Recognition of RecX by a nanobody

A lone tyrosine stands among the arginines, lysines and small side chains of a helical surface on RecX, a regulatory protein from Polynucleobacter. This surface is the target of a nanobody (VHH). No experiment lies behind what follows: structures and binding effects alike are computed predictions.

The target, possibly one domain of the protein: MGGEQPEQTPQATALSIEAVLDDFEARGWLSDERFAEALVRRRSERYGMRKIADELERAGVDTKQSAKLLGALKETEFQRAYDLWARKYGEKAQDQKERTRQYRFLASKGFGADVVAKVIGGQCPD

The starting nanobody: QVQLQESGGGLVQAGGSLRLSCAASGNTSGIFFRGWYRQAPGKEREFVASILDGVGPEYADSVKGRFTISRDNAKNTVYLQMNSLKPEDTAVYYCAVDSVSDGDDGDGQTYWGQGTQVTVSS

The predicted pose of the binder on its target:
Amino acid sequence: MGGEQPEQTPQATALSIEAVLDDFEARGWLSDERFAEALVRRRSERYGMRKIADELERAGVDTKQSAKLLGALKETEFQRAYDLWARKYGEKAQDQKERTRQYRFLASKGFGADVVAKVIGGQCPD
Amino acid sequence: QVQLQESGGGLVQAGGSLRLSCAASGNTSGIFFRGWYRQAPGKEREFVASILDGVGPEYADSVKGRFTISRDNAKNTVYLQMNSLKPEDTAVYYCAVDSVSDGDDGDGQTYWGQGTQVTVSS
């Protein structure tokens, strides 16, 4: 039974120096670069570049920093879309209705049309 | 919301041609699918043709080679060129689009036009 809970102040609890630094990063006390990189890392498994770009903008990340991160993210977008599709569906759509359904799912996650079309068309990353 | 305005239907003799248009207005930025369906009296609505973004056109077997779907992105309009029309093509033709909205996990929104009558006489 897990009845234990932190009772100490944040400085005196089981919080590590790393946990305090993570909190400072989330509040923007560390550099914007590290915050933006962590955001992209946390989102890239389930979201495409469009959704991540929107989140970076809402978080106030500098335009040049966002463009740099999104440029690098674009290079992996096909692989990431394929991995998500494989987990969700795993099989090429057999008719127009299912193809539209698979397309809609990936598009709703923010993946680009050219990437989505390749994935649902059965292309494998290489 | 997306609004669809269809036009181009009418009466035509067998072997003739018609061109249907469907102009979309409103919040069109999320549209990824544009298509035509038809419904003859006493029958279920059936797929005719579609364009899926990045994939291109797809046609029902019954119209392949005679119908051509196309679009003009600047006008937010999708077209259906119908050639070599047959009496069996007589139906109400409906424009449909699918659009994504923020936060949807595969439950996009489908919008339908009110339909335009196509009648092919022998």

Numbering is sequential along each chain and follows no antibody scheme. In the starting model, the nanobody's CDR1 and CDR2 loops meet the tyrosine, Tyr103, while an acidic CDR3 faces the target's Arg104 and Lys109. All mutations are in the nanobody, and each variant is compared with the parent sequence, the best design up to that point.

1. Phe32Met in CDR1 is paired with Val100His in CDR3. The phenylalanine rests against the target's Tyr103 and Arg104, and the valine against its Ser108. The variant is predicted to bind far worse. No reliable pose emerges. Losing a flat ring beside tyrosine and arginine could be costly, as could adding a larger polar group in CDR3.

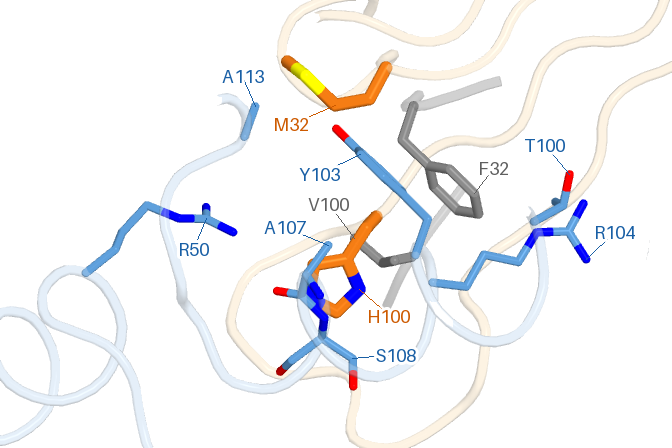
Phe32Met and Val100His near target Tyr103, Arg104 and Ser108, with old side chains gray, new ones orange and target residues blue. Only one of the repeated predictions is pictured each time, with dashes for its possible hydrogen bonds; the text follows the consensus of the predictions, so the two can differ.

2. Asp98Lys and Gly108Trp both alter CDR3, where the aspartate forms a salt bridge with target Arg104 and the glycine grazes it. Predicted affinity is much lower, and the model cannot place the nanobody with confidence. Lysine would repel the arginine and tryptophan might crowd it, so either mutation could be responsible.

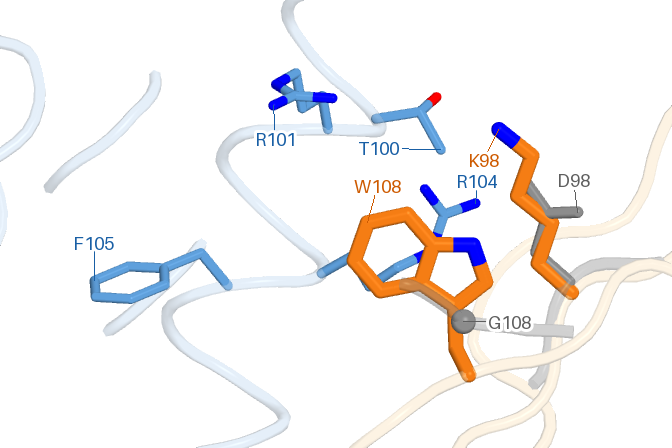
Asp98Lys and Gly108Trp, laid onto the parent's pose, near target Arg101, Arg104 and Phe105.

3. Leu52Ile changes a CDR2 residue lying against target Arg99 and Tyr103, and Asp104His a CDR3 residue with a backbone hydrogen bond to target Ser108. This is a far poorer predicted binder, with no dependable pose. Isoleucine branches closer to the backbone than leucine and may fit differently, while histidine removes a negative charge facing a basic surface.

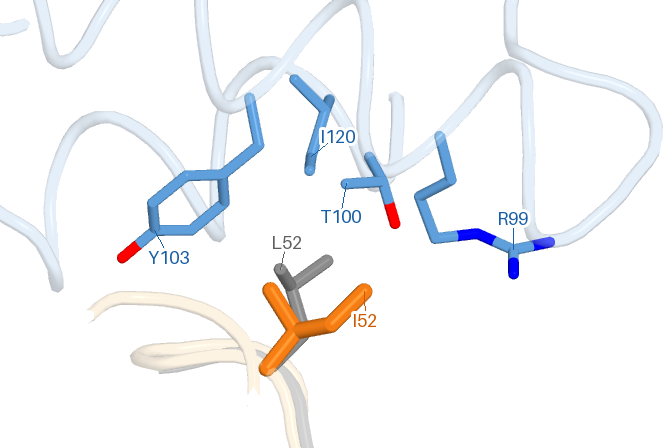
Leu52Ile, laid onto the parent's pose, beside target Arg99, Thr100 and Tyr103.

4. Asp53Val in CDR2 accompanies Asp104Pro. The two aspartates make backbone hydrogen bonds to the target's Tyr103 and Ser108, respectively. Predicted affinity is about the same, and the parent sequence is kept. Valine preserves the Tyr103 bond and adds packing on target Ala113. The pose shifts, so that the proline backbone bonds to target Arg43, and the nanobody's Ser29 and Gly103 bond to target Arg50 and Lys51. Neither carboxylate seems indispensable, although the new contacts may mask a loss.

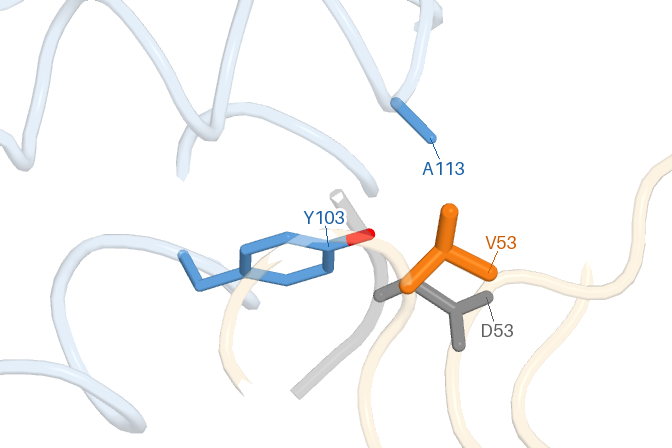
Asp53Val beside target Tyr103 and Ala113.

5. Asp53Asn and Asp104Glu replace the same two aspartates, backbone-bonded to target Tyr103 and Ser108, with close chemical relatives. The variant is predicted to bind much worse and has no trustworthy pose. The contacts do not explain why, since the preceding variant tolerates more drastic changes at both positions.

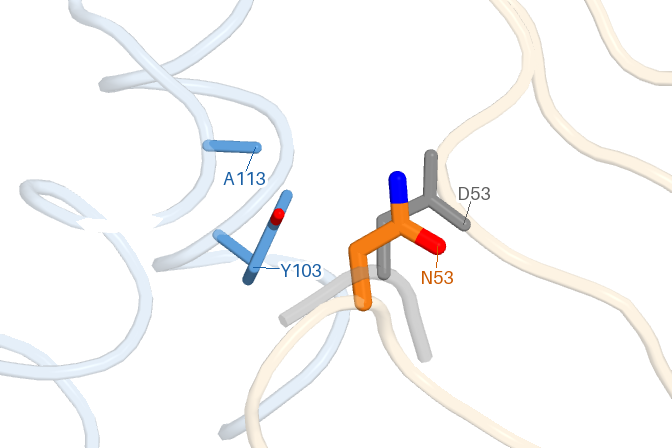
Asp53Asn beside target Tyr103 and Ala113.

6. Glu58Tyr in CDR2 is combined with Asp105Glu in CDR3. The original glutamate touches target Gln96 and pairs with Arg99, while the aspartate pairs with target Lys109. Predicted affinity falls sharply, and the pose is unresolved. Tyrosine cannot form the salt bridge to Arg99, a plausible cause, though the longer CDR3 acid may also contribute.

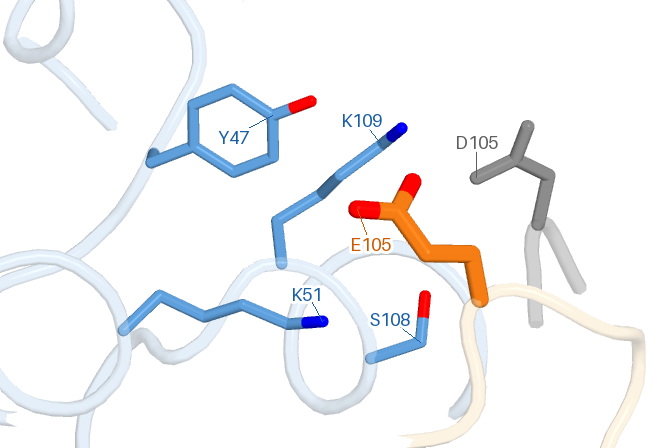
Asp105Glu, laid onto the parent's pose, near target Lys51, Ser108 and Lys109.

7. Asp53Arg alters the residue whose backbone bonds to target Tyr103, and Gly108Pro the one that brushes target Arg104. The result is a much poorer predicted binder that settles into no convincing position. A long cation may be unwelcome on this already basic surface, but the stiffening of CDR3 cannot be excluded as a cause.

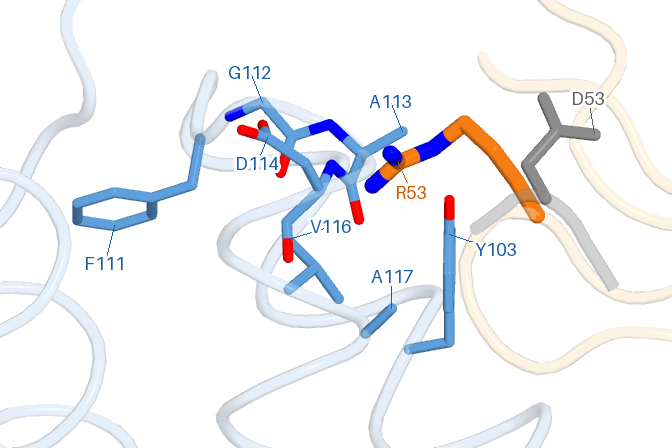
Asp53Arg, laid onto the parent's pose, near target Tyr103, Ala113 and Asp114.

8. Val55Leu and Glu58Asp both lie in CDR2. The valine touches only Ala117 on the target, and the glutamate meets its Gln96 and Arg99. The variant is predicted to bind far better and becomes the parent sequence. Leucine now spans target Arg99, Tyr103, Ala117 and Ile120, while aspartate keeps both of the glutamate's contacts. The nanobody's Leu52 also gains target Thr100, and its Asp104 backbone bonds to target Lys51. Fuller coverage of a hydrophobic patch is the likely reason, although the shorter acid may help.

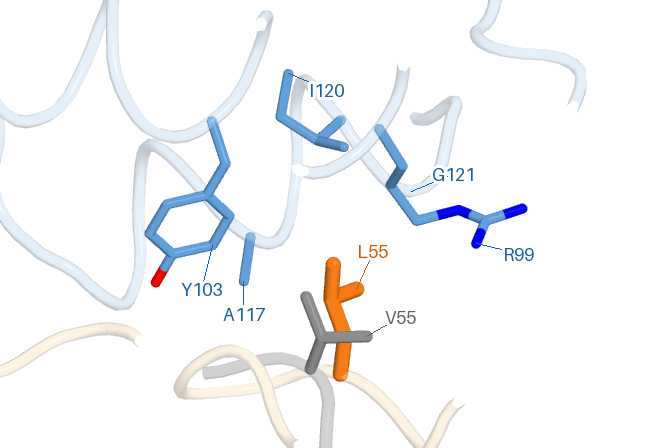
Val55Leu among target Arg99, Tyr103, Ala117 and Ile120.

9. Asp53Glu lengthens the residue backbone-bonded to target Tyr103, and Asp102Ser replaces a CDR3 residue that scarcely reaches target Arg50. Predicted affinity is higher, and both mutations are carried forward. Glutamate retains the hydrogen bond and packs on target Ala113, whereas serine makes no lasting contact. The extra methylene may be useful, but valine reaches the same alanine in variant 4 without a net gain, so the explanation is tentative.

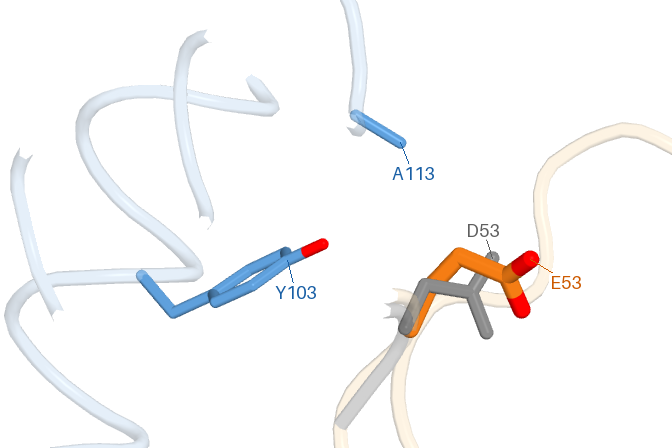
Asp53Glu beside target Tyr103 and Ala113.

10. Leu52Val shortens a side chain now lying across target Arg99, Thr100 and Tyr103. Asp104Tyr replaces a residue that by now only skims target Lys51. The variant is predicted to bind far worse. In a different pose, valine keeps only Tyr103, and the new tyrosine lightly touches target Glu55 and Ala59. As in variant 3, a β-branched residue may be a poor substitute for Leu52, though position 104 changes both times.

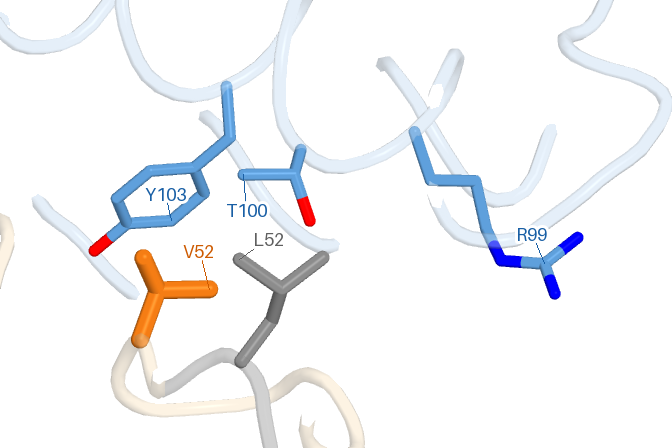
Leu52Val beside target Arg99, Thr100 and Tyr103.

11. Phe32Ser removes the ring that packs against target Tyr103 and Arg104, and Gly103Arg adds a side chain where CDR3 grazes target Lys51. Predicted affinity is much lower. The pose shifts, leaving serine in faint contact with target Tyr103 and Ala107, and arginine with target Arg58. The nanobody's Phe33 and Thr110 reach target Arg104, but its Leu52 loses Arg99 and its Val100 loses Ser108. Lost aromatic packing and added positive charge are both credible causes.

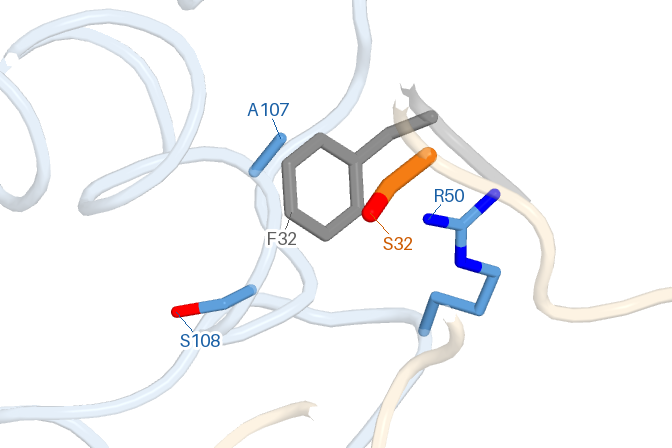
Phe32Ser, with the parent laid onto the variant's pose, near target Arg50, Ala107 and Ser108.

12. Asp104Pro returns, this time with Gly108Val. The aspartate hardly touches target Lys51, and the glycine has no consistent partner. This is a better predicted binder, and it becomes the parent sequence. Proline bonds through its backbone to target Lys51 and packs on Asp54 and Arg58, while valine covers target Arg104 and Ser108. These gains appear to outweigh the contacts lost between nanobody Leu52 and target Thr100, and between nanobody Val100 and target Ser108. Both substitutions may also restrain a flexible loop.

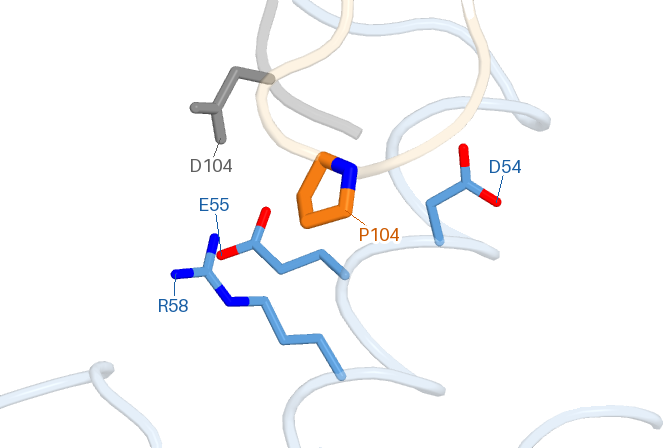
Asp104Pro, with the parent laid onto the variant's pose, near target Asp54, Glu55 and Arg58.

13. Leu55Val restores the starting residue where leucine covers target Arg99, Tyr103, Ala117 and Ile120. Val100Gly removes a side chain now resting on target Ala107. The variant is predicted to bind much worse, and no reliable pose is found. Both mutations take away nonpolar surface, in keeping with the reading of variant 8, but their shares cannot be separated.

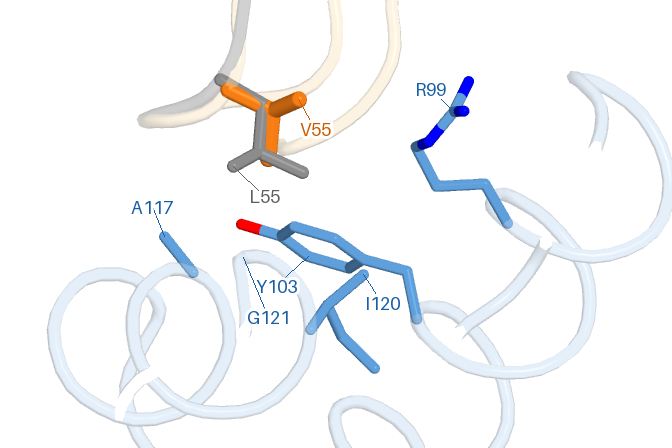
Leu55Val, laid onto the parent's pose, among target Arg99, Tyr103, Ala117 and Ile120.

14. Leu52Ile and Leu55Gly change the two leucines that share target Arg99 and Tyr103, the second also reaching Ala117 and Ile120. Predicted affinity is far lower, and the nanobody's placement is uncertain. Glycine would leave the hydrophobic patch bare, and isoleucine may add to the cost.

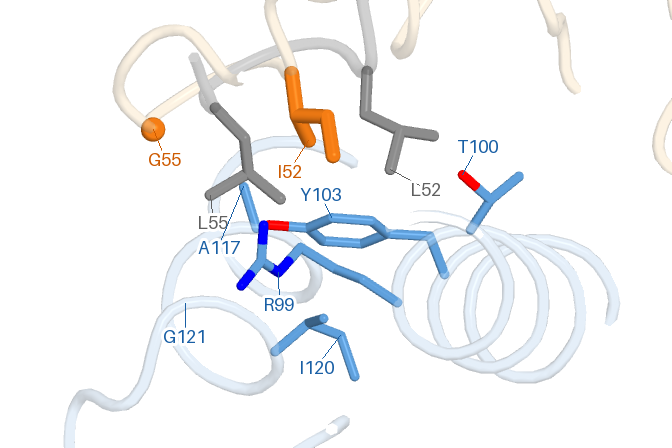
Leu52Ile and Leu55Gly among target Arg99, Tyr103, Ala117 and Ile120.

15. Pro104Asp and Val108Pro move the proline along CDR3. In the parent sequence, Pro104 meets target Lys51, Asp54 and Arg58, and Val108 meets target Arg104 and Ser108. Predicted affinity is essentially unchanged, and the parent sequence stays. Aspartate finds no stable partner, and backbone bonds from nanobody Gly103 and Gly106 to target Asp54 and Lys51 disappear. The new proline keeps the valine's packing and adds a backbone bond to Arg104, which may compensate. Its tolerance here casts suspicion on Asp53Arg in variant 7, although the background differs.

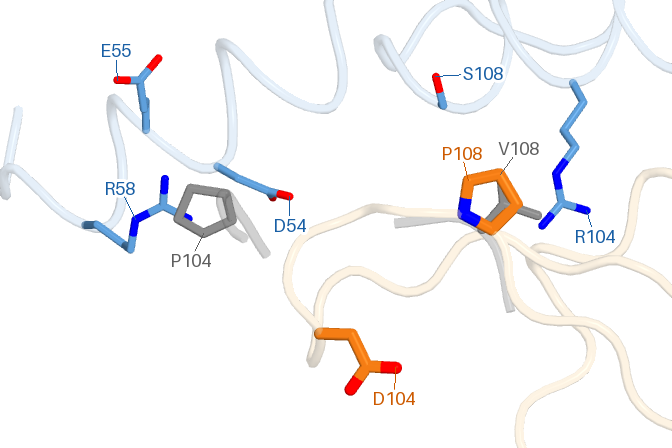
Pro104Asp and Val108Pro near target Asp54, Arg58, Arg104 and Ser108.

16. Gly54Tyr enlarges a CDR2 residue that just reaches target Ala117, and Asp58Gln neutralizes the one that touches target Gln96 and pairs with Arg99. The variant is a far poorer predicted binder. It adopts another pose, with tyrosine against target Glu37, Leu69 and Ala72, its backbone bonded to Glu37, and glutamine on target Glu33. Added bulk, the lost salt bridge or both probably displace CDR2.

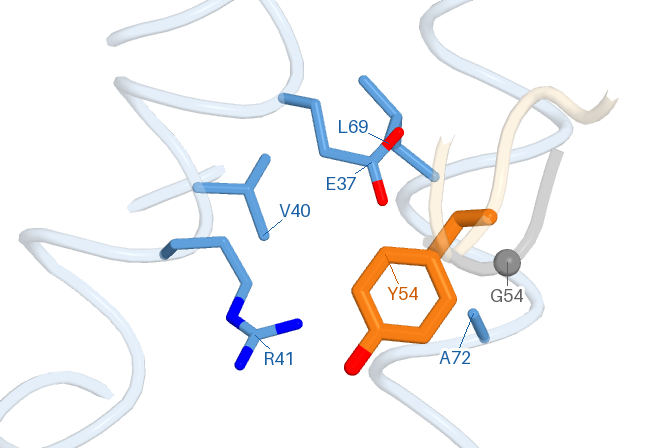
Gly54Tyr, with the parent laid onto the variant's pose, near target Glu37, Leu69 and Ala72.

The best design is variant 12, which carries Asp53Glu, Val55Leu, Glu58Asp, Asp102Ser, Asp104Pro and Gly108Val. It is predicted to bind far better than the starting nanobody, and its interface is modelled with confidence.

Its sequence: QVQLQESGGGLVQAGGSLRLSCAASGNTSGIFFRGWYRQAPGKEREFVASILEGLGPDYADSVKGRFTISRDNAKNTVYLQMNSLKPEDTAVYYCAVDSVSSGPDGDVQTYWGQGTQVTVSS

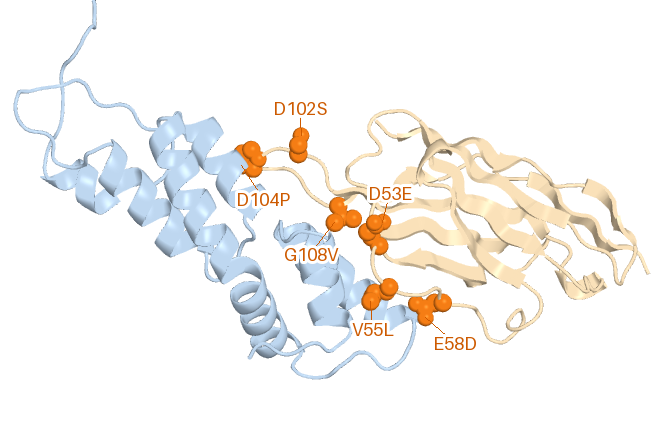
The final complex, with the target pale blue, the nanobody pale orange and side chains that differ from the start as orange spheres.

The predictions favor close nonpolar packing around the target's Tyr103, supplied by the nanobody's Phe32, Leu52 and Leu55, the last long enough to reach target Ile120. Nanobody Glu53 adds a backbone bond to the tyrosine and touches target Ala113. Around this core, they favor acids at nanobody positions 58, 98 and 105, which in the final model pair with target Arg99, Arg104 and Arg58, respectively. In CDR3 they favor compact nonpolar residues: Val100 against target Ala107, valine or proline at 108 against target Arg104 and Ser108, and Pro104 in the stretch whose backbone bonds to target Lys51 and Asp54.

The predictions disfavor shrinking or reshaping the core side chains, neutralizing position 58, adding positive charge, and putting bulky residues in place of loop glycines. Because every variant carries two mutations, these preferences are inferred from the pattern as a whole.